Nanobody design against an AraC helix-turn-helix domain

A tryptophan on a helix, with a tyrosine one turn away, marks this site on a Chryseobacterium protein containing an AraC-type helix-turn-helix domain. The binder is a nanobody, numbered sequentially along its chain rather than by an antibody scheme. All structures and outcomes here are unverified predictions from a structural model.

Target: MALTRSGHIYPESGLANNELKVQEKIVIHQQDFEDYFHNHKPYLISTLKIEDLAITFNTNRQYLSKFISEVYKVNFNQYINSWRINEVNQLTSLKDNQDRSIEELSQMAGFGSVRSYWRAKKHIS

Starting binder: QVQLQESGGGLVQAGGSLRLSCAASGNTFGLYWMGWYRQAPGKEREFVAAILFNILTNYADSVKGRFTISRDNAKNTVYLQMNSLKPEDTAVYYCASGGQTYWGQGTQVTVSS

A model of the two together, with the target as the first chain:
């Protein structure tokens, strides 16, 4: 497993300074977060964990979880599964995919199994 | 630049219904999250409902079972169906998009007892 592409350029050096309110140093900019999801599609990785995204955004799991819940009013799993289900819907609409099974499409969208896809769909509706 | 415009507010008797609409214009309505908030005089703005794509909805506890959020992507419009209205629902209702980055001007809902 190669980790050479992971970003370690921006350490969380600002968290050590008590004179500044900590909130300013762990700000996730919504546009950057949304652009990342559109451009890099991290939800397609079936083993994605919140910790992986926390590293990407130079923050910690607790702050990222709070950001998602406060901004989008859903938890991390709901957020990721919504993107994955949307991906399945888009893949299903493509002409080239009309002969592919839902099992195949759900795995392409980042579900670890088709059972996980059906569970996520049932829980969301 | 996104512009959000609410409509459908008004005066209604307790127990009645209203449907609010939020029309989005500009180049960002393809954003996957839309929400409704409300603010009564002298109170902080509070969350009412949100929709993520056409897939996931979430509601404040005070409105669960009475309010329904939905969207029509062809019209770039999100809706809030409000049933069994109570005087406590009286507020200015705001539409939000871009994870609360963009806000409409608000529409007044007044529920008389």
């Amino acid at each position: 497993m190669a980790l050479t592409r992971s970003g370690h350029i921006y350490p969380e050096s600002g968290l050590a300074n008590n004179e500044l309110k900590v909130q300013e140093k762990i700000v996730i900019h919504q546009q950057d977060f949304e652009d990342y999801f559109h451009n890099h599609k991290p939800y397609l990785i079936s083993t994605l964990k919140i910790e992986d995204l926390a590293i990407t955004f130079n923050t910690n799991r607790q702050y990222l979880s709070k950001f998602i819940s406060e901004v989008y009013k859903v938890n991390f799993n709901q957020y990721i599964n919504s993107w994955r289900i949307n991906e399945v819907n888009q893949l299903t609409s493509l002409k080239d995919n009309q002969d592919r099974s839902i099992e195949e499409l759900s795995q392409m969208a980042g579900f670890g199994s088709v059972r996980s896809y059906w569970r996520a769909k049932k829980h969301i509706s | 630049q996104v512009q959000l415009q609410e409509s459908g507010g008004g005066l209604v008797q307790a127990g009645g219904s209203l449907r609010l609409s939020c029309a989005a214009s500009g180049n960002t309505f393809g954003l996957y999250w839309m929400g409704w908030y409300r603010q009564a005089p002298g109170k902080e703005r509070e969350f009412v409902a949100a929709i993520l794509f056409n897939i996931l909805t979430n509601y404040a506890d005070s409105v669960k079972g009475r309010f329904t959020i939905s969207r029509d992507n062809a019209k770039n419009t999100v809706y809030l169906q409000m049933n069994s209205l109570k005087p406590e629902d009286t507020a200015v209702y705001y539409c939000a998009s871009g994870g609360q980055t963009y806000w409409g001007q608000g529409t007044q809902v007044t529920v008389s007892s």

Each candidate makes one swap in the template, the best design so far. Swaps always name binder residues.

1. Tyr32Asn changes a CDR1 residue that lies against target Glu34, Tyr79 and Trp83 and hydrogen-bonds to Tyr79. This variant is predicted to bind less tightly than the template. Asn32 only grazes Glu34 and Trp83, the binder shifts, and its Trp33 loses a hydrogen bond. A small polar amide probably covers this partly aromatic patch poorly.

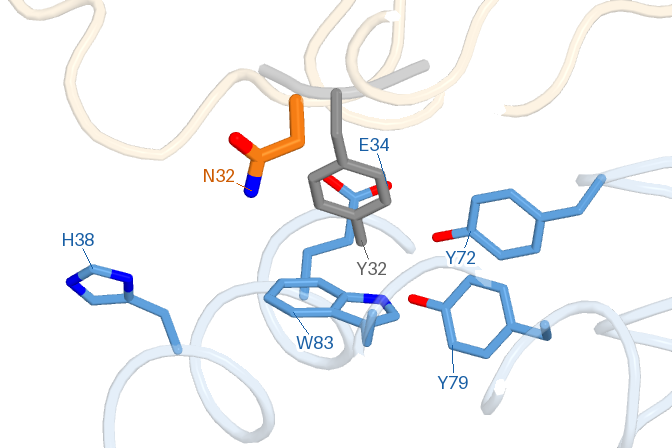
Tyr32Asn near Glu34, Tyr79 and Trp83, with the old side chain gray, the new one orange and target residues blue. Throughout, dashed lines are the polar contacts of just the one model drawn; the text follows the consensus of the predictions, so the two can differ.

2. Asn58Arg, in CDR2, replaces a side chain hydrogen-bonded to the backbone of target Lys73. Modelling suggests poorer binding. Arg58 keeps the bond and leans on Lys73 and Val74, but binder Tyr32 loses Tyr79 and framework Tyr37 loses Lys73. A long, positive side chain may sit badly beside the lysine.

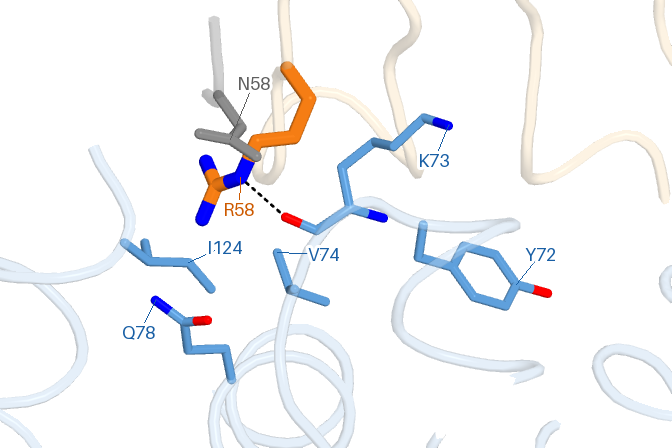
Asn58Arg with target Tyr72, Lys73 and Val74.

3. Leu56Phe alters a CDR2 residue nestled against target Val74, Gln78 and Ile124. The swap is expected to make the binder far less potent. Phe56 retains those neighbours and adds Ser82, yet binder Tyr32 and Trp33 lose their original hydrogen bonds. The ring is probably too bulky to fit without disturbing CDR1.

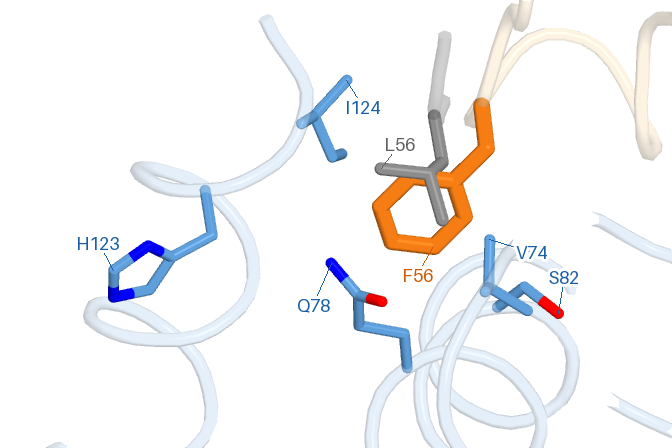
Leu56Phe among target Val74, Gln78, Ser82 and Ile124.

4. Ile55Leu rearranges a CDR2 side chain touching target Ser82, Ile85, Asn86 and Ile124. Affinity is estimated to be lower than the template's. Leu55 gives up Ser82, the pose moves, and binder Tyr32 and Trp33 again lose their original bonds. Since the two residues are isomers, shape is the likely cause: isoleucine branches at the beta carbon, nearer the backbone.

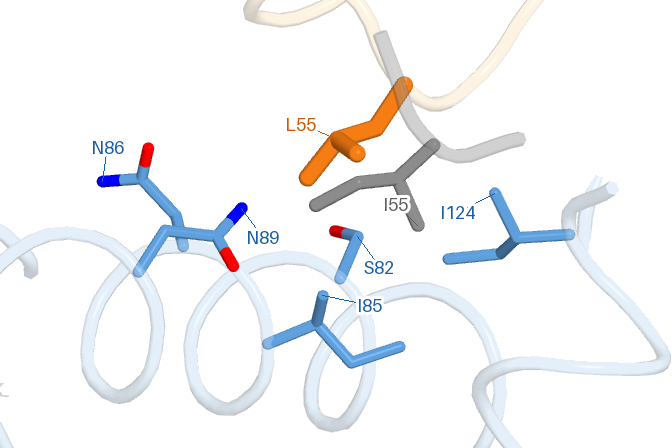
Ile55Leu beside target Ser82, Ile85, Asn86 and Ile124.

5. Gly99Phe adds a ring where the CDR3 backbone hydrogen-bonds to target Gln30. The predicted outcome is a large loss of binding. Phe99 rests on Gln31, the Gln30 bond disappears, and the binder settles differently. The loop may need glycine's small size or backbone freedom to approach closely.

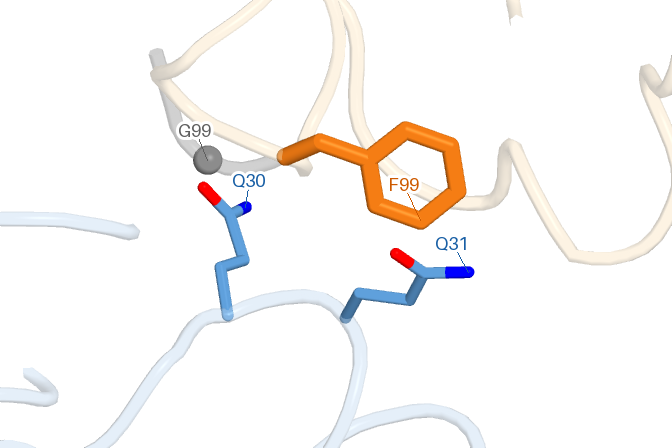
Gly99Phe near target Gln30 and Gln31, with the old binder laid onto the new pose.

6. Gln100Phe replaces a CDR3 residue that hydrogen-bonds to the backbone of target Glu70 and Val71. The model has this variant binding less tightly than the template. Phe100 merely brushes Gln30, and in the shifted pose binder Tyr32 leaves Glu34 and Tyr79. A phenyl ring cannot reproduce the amide's bonds, which probably anchor the loop.

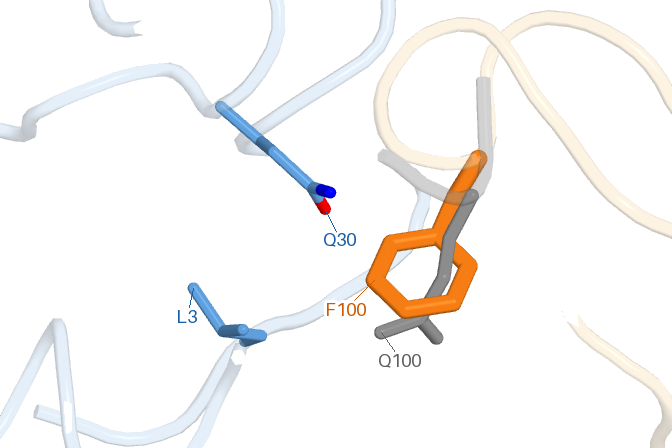
Gln100Phe with target Leu3 and Gln30, with the old binder superimposed on the new pose.

7. Gly98Gln changes another CDR3 glycine whose backbone bonds to target Gln30. The calculation points to poorer binding. Gln98 instead hydrogen-bonds to Gln31 and lies against Glu34. These additions apparently fail to repay the lost backbone bond or the reduced flexibility.

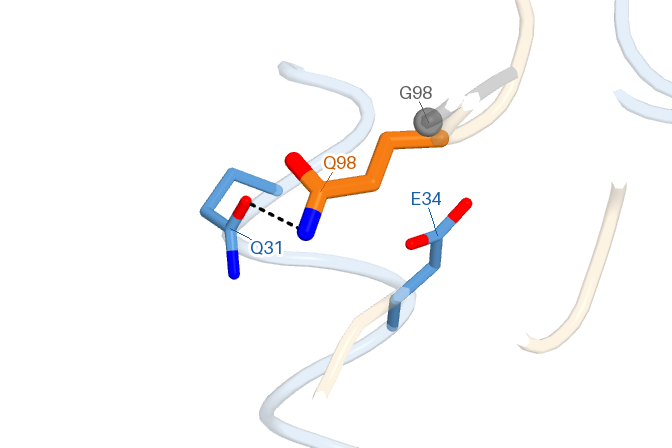
Gly98Gln next to target Gln31 and Glu34.

8. Gly99Leu puts an aliphatic side chain on the glycine bonded to target Gln30. It is predicted to leave the binder much less potent. Like phenylalanine, Leu99 meets Gln31 and forfeits the Gln30 bond, while binder Tyr32 and Trp33 lose their original bonds. The difficulty therefore seems to extend beyond aromatic rings.

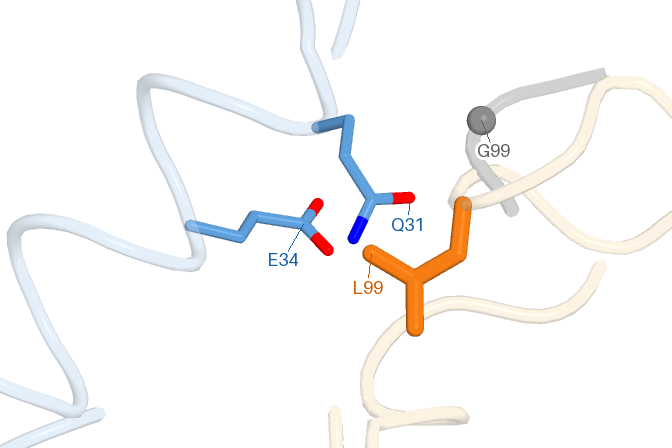
Gly99Leu near target Gln31 and Glu34, with the old binder laid onto the new pose.

9. Gly99Asn tries a small polar residue at the same contact with target Gln30. Estimated affinity is far below the template's. Asn99 touches Gln30 without the backbone bond, and the pose shifts. With aromatic, aliphatic and polar replacements faring alike, having a side chain here at all is probably the obstacle.

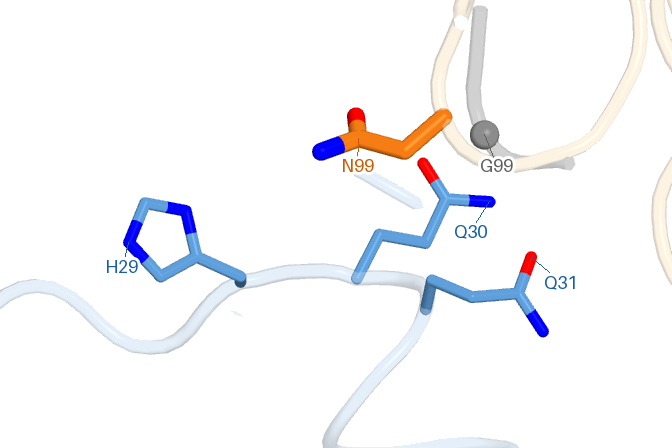
Gly99Asn by target His29, Gln30 and Gln31, with the old binder superimposed on the new pose.

10. Asn58Thr substitutes a beta-branched residue for the amide bonded to target Lys73's backbone. The computed outcome is an improvement in binding, and this candidate becomes the template. Thr58 only skims Lys73 and Val74, and binder Tyr37 loses Lys73, so the contacts do not explain the gain. Threonine's preference for extended backbone shapes might help.

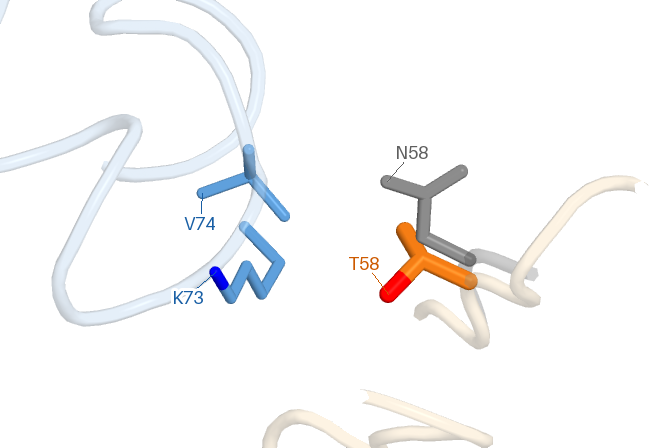
Asn58Thr beside target Lys73 and Val74.

11. Ile55Val trims one carbon from the residue touching target Ser82, Ile85, Asn86 and Ile124. The variant is predicted to bind about as tightly as the template, which keeps isoleucine. Val55 holds all of these contacts. Set beside the leucine result, this suggests that beta branching matters more than length.

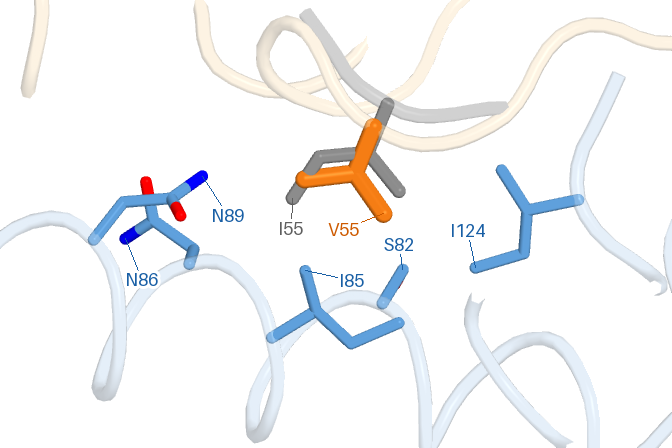
Ile55Val with target Ser82, Ile85, Asn86 and Ile124.

12. Leu56Val shortens the side chain lying against target Val74, Gln78 and Ile124. Modelling suggests essentially unchanged binding, so leucine stays. Val56 retains only Ile124, but binder Leu52 now reaches Val74 and may compensate. This position seems to accept shrinking more readily than enlargement.

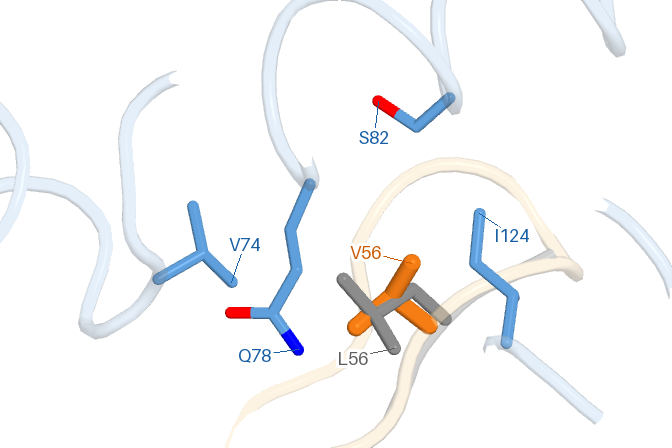
Leu56Val among target Val74, Gln78, Ser82 and Ile124.

13. Trp33Ile removes a CDR1 indole that rests on target Tyr72 and hydrogen-bonds to its backbone. The binder is expected to become less potent. Ile33 still touches Tyr72 but lacks the bond, while binder Phe29 loses His38 and Tyr32 loses Tyr79. The indole's breadth and NH donor probably help seat the whole loop.

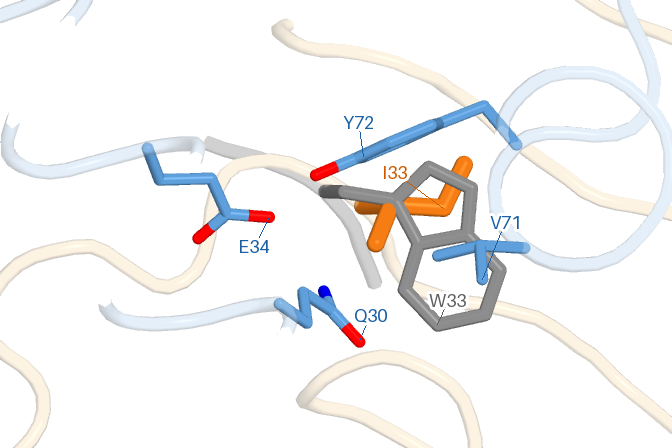
Trp33Ile near target Glu34, Val71 and Tyr72.

14. Thr58Ile makes a light contact with target Lys73 and Val74 more hydrophobic. Affinity is estimated to be close to the template's, and threonine is kept. Ile58 settles against Val74. The hydroxyl thus appears dispensable, and the branching both residues share may be what suits this position.

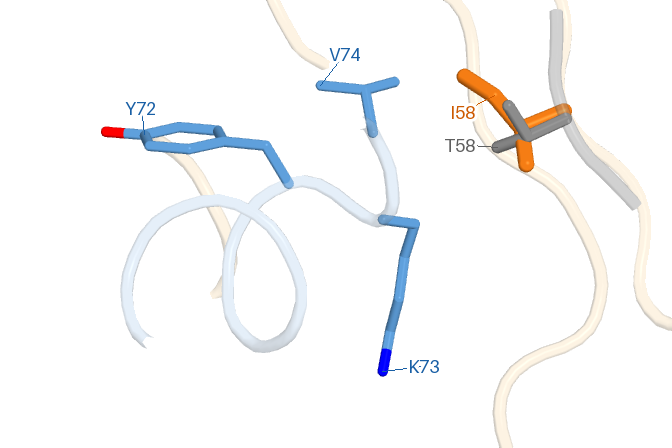
Thr58Ile with target Tyr72, Lys73 and Val74.

15. Tyr32Pro replaces the ring that contacts target Glu34 and Trp83 and hydrogen-bonds to Tyr79. The predicted outcome is better binding, making this the new template. Pro32 stays against Glu34 and Trp83 but leaves Tyr79, and binder Gly99 loses its Gln30 bond. The contacts alone do not explain the gain. Unlike asparagine, proline offers a compact nonpolar ring, and it may also stiffen CDR1 usefully.

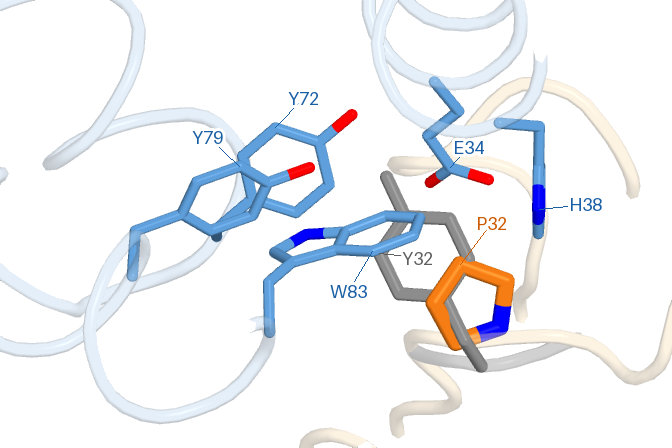
Tyr32Pro beside target Glu34, Tyr79 and Trp83.

16. Trp33Leu exchanges the indole that touches and bonds to target Tyr72 for another aliphatic residue. This variant is predicted to bind far less tightly than the template. Leu33 keeps the contact without the bond. Binder Gln100 also loses its bonds to Glu70 and Val71, and Gly99 switches from Glu34 back to Gln30, suggesting that tryptophan helps position CDR3 too.

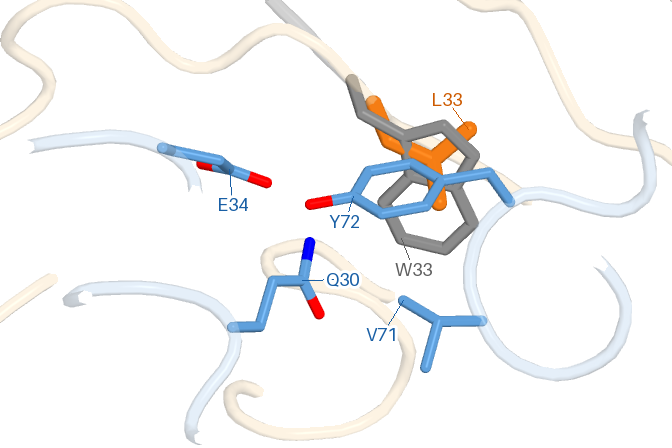
Trp33Leu near target Gln30, Glu34, Val71 and Tyr72.

The best design carries Tyr32Pro/Asn58Thr and is predicted to bind far better than the starting binder. In its confidently modelled interface, Thr58 hydrogen-bonds to the backbone of target Lys73, and the backbone of Gly99 bonds to target Glu34.

Final binder: QVQLQESGGGLVQAGGSLRLSCAASGNTFGLPWMGWYRQAPGKEREFVAAILFNILTTYADSVKGRFTISRDNAKNTVYLQMNSLKPEDTAVYYCASGGQTYWGQGTQVTVSS

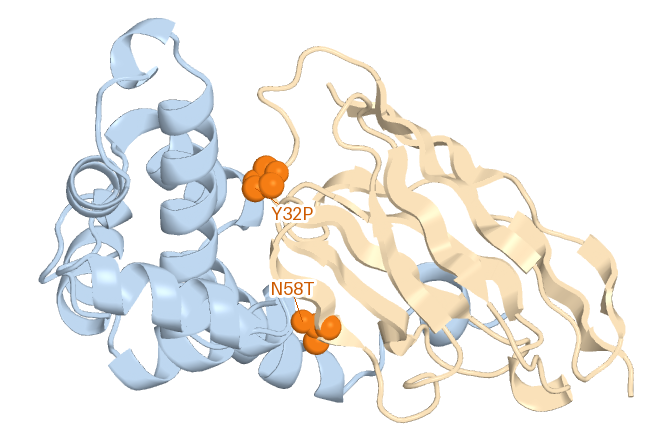
The final complex, with the target pale blue, the binder pale orange and side chains that differ from the start as orange spheres.

The predictions favor a binder that hydrogen-bonds to the target backbone from Glu70 to Lys73. Keep binder Trp33 at Tyr72 and Gln100 at Glu70 and Val71, since the replacements tried lose those bonds. Keep glycine at binder position 98 and especially at 99.

On the neighbouring helical surface, they favor modest nonpolar side chains: proline at binder position 32 against Glu34 and Trp83, isoleucine or valine at 55 against Ser82, Ile85, Asn86 and Ile124, and leucine or valine at 56. Position 58, beside Lys73 and Val74, suits threonine or isoleucine. Binder Phe47, Leu52 and Phe53 also carry contacts, though their alternatives are untested.

The predictions argue against asparagine at 32, leucine at 55, phenylalanine at 56 and arginine at 58. An added contact is expected to be a poor bargain when it unsettles the bonds elsewhere.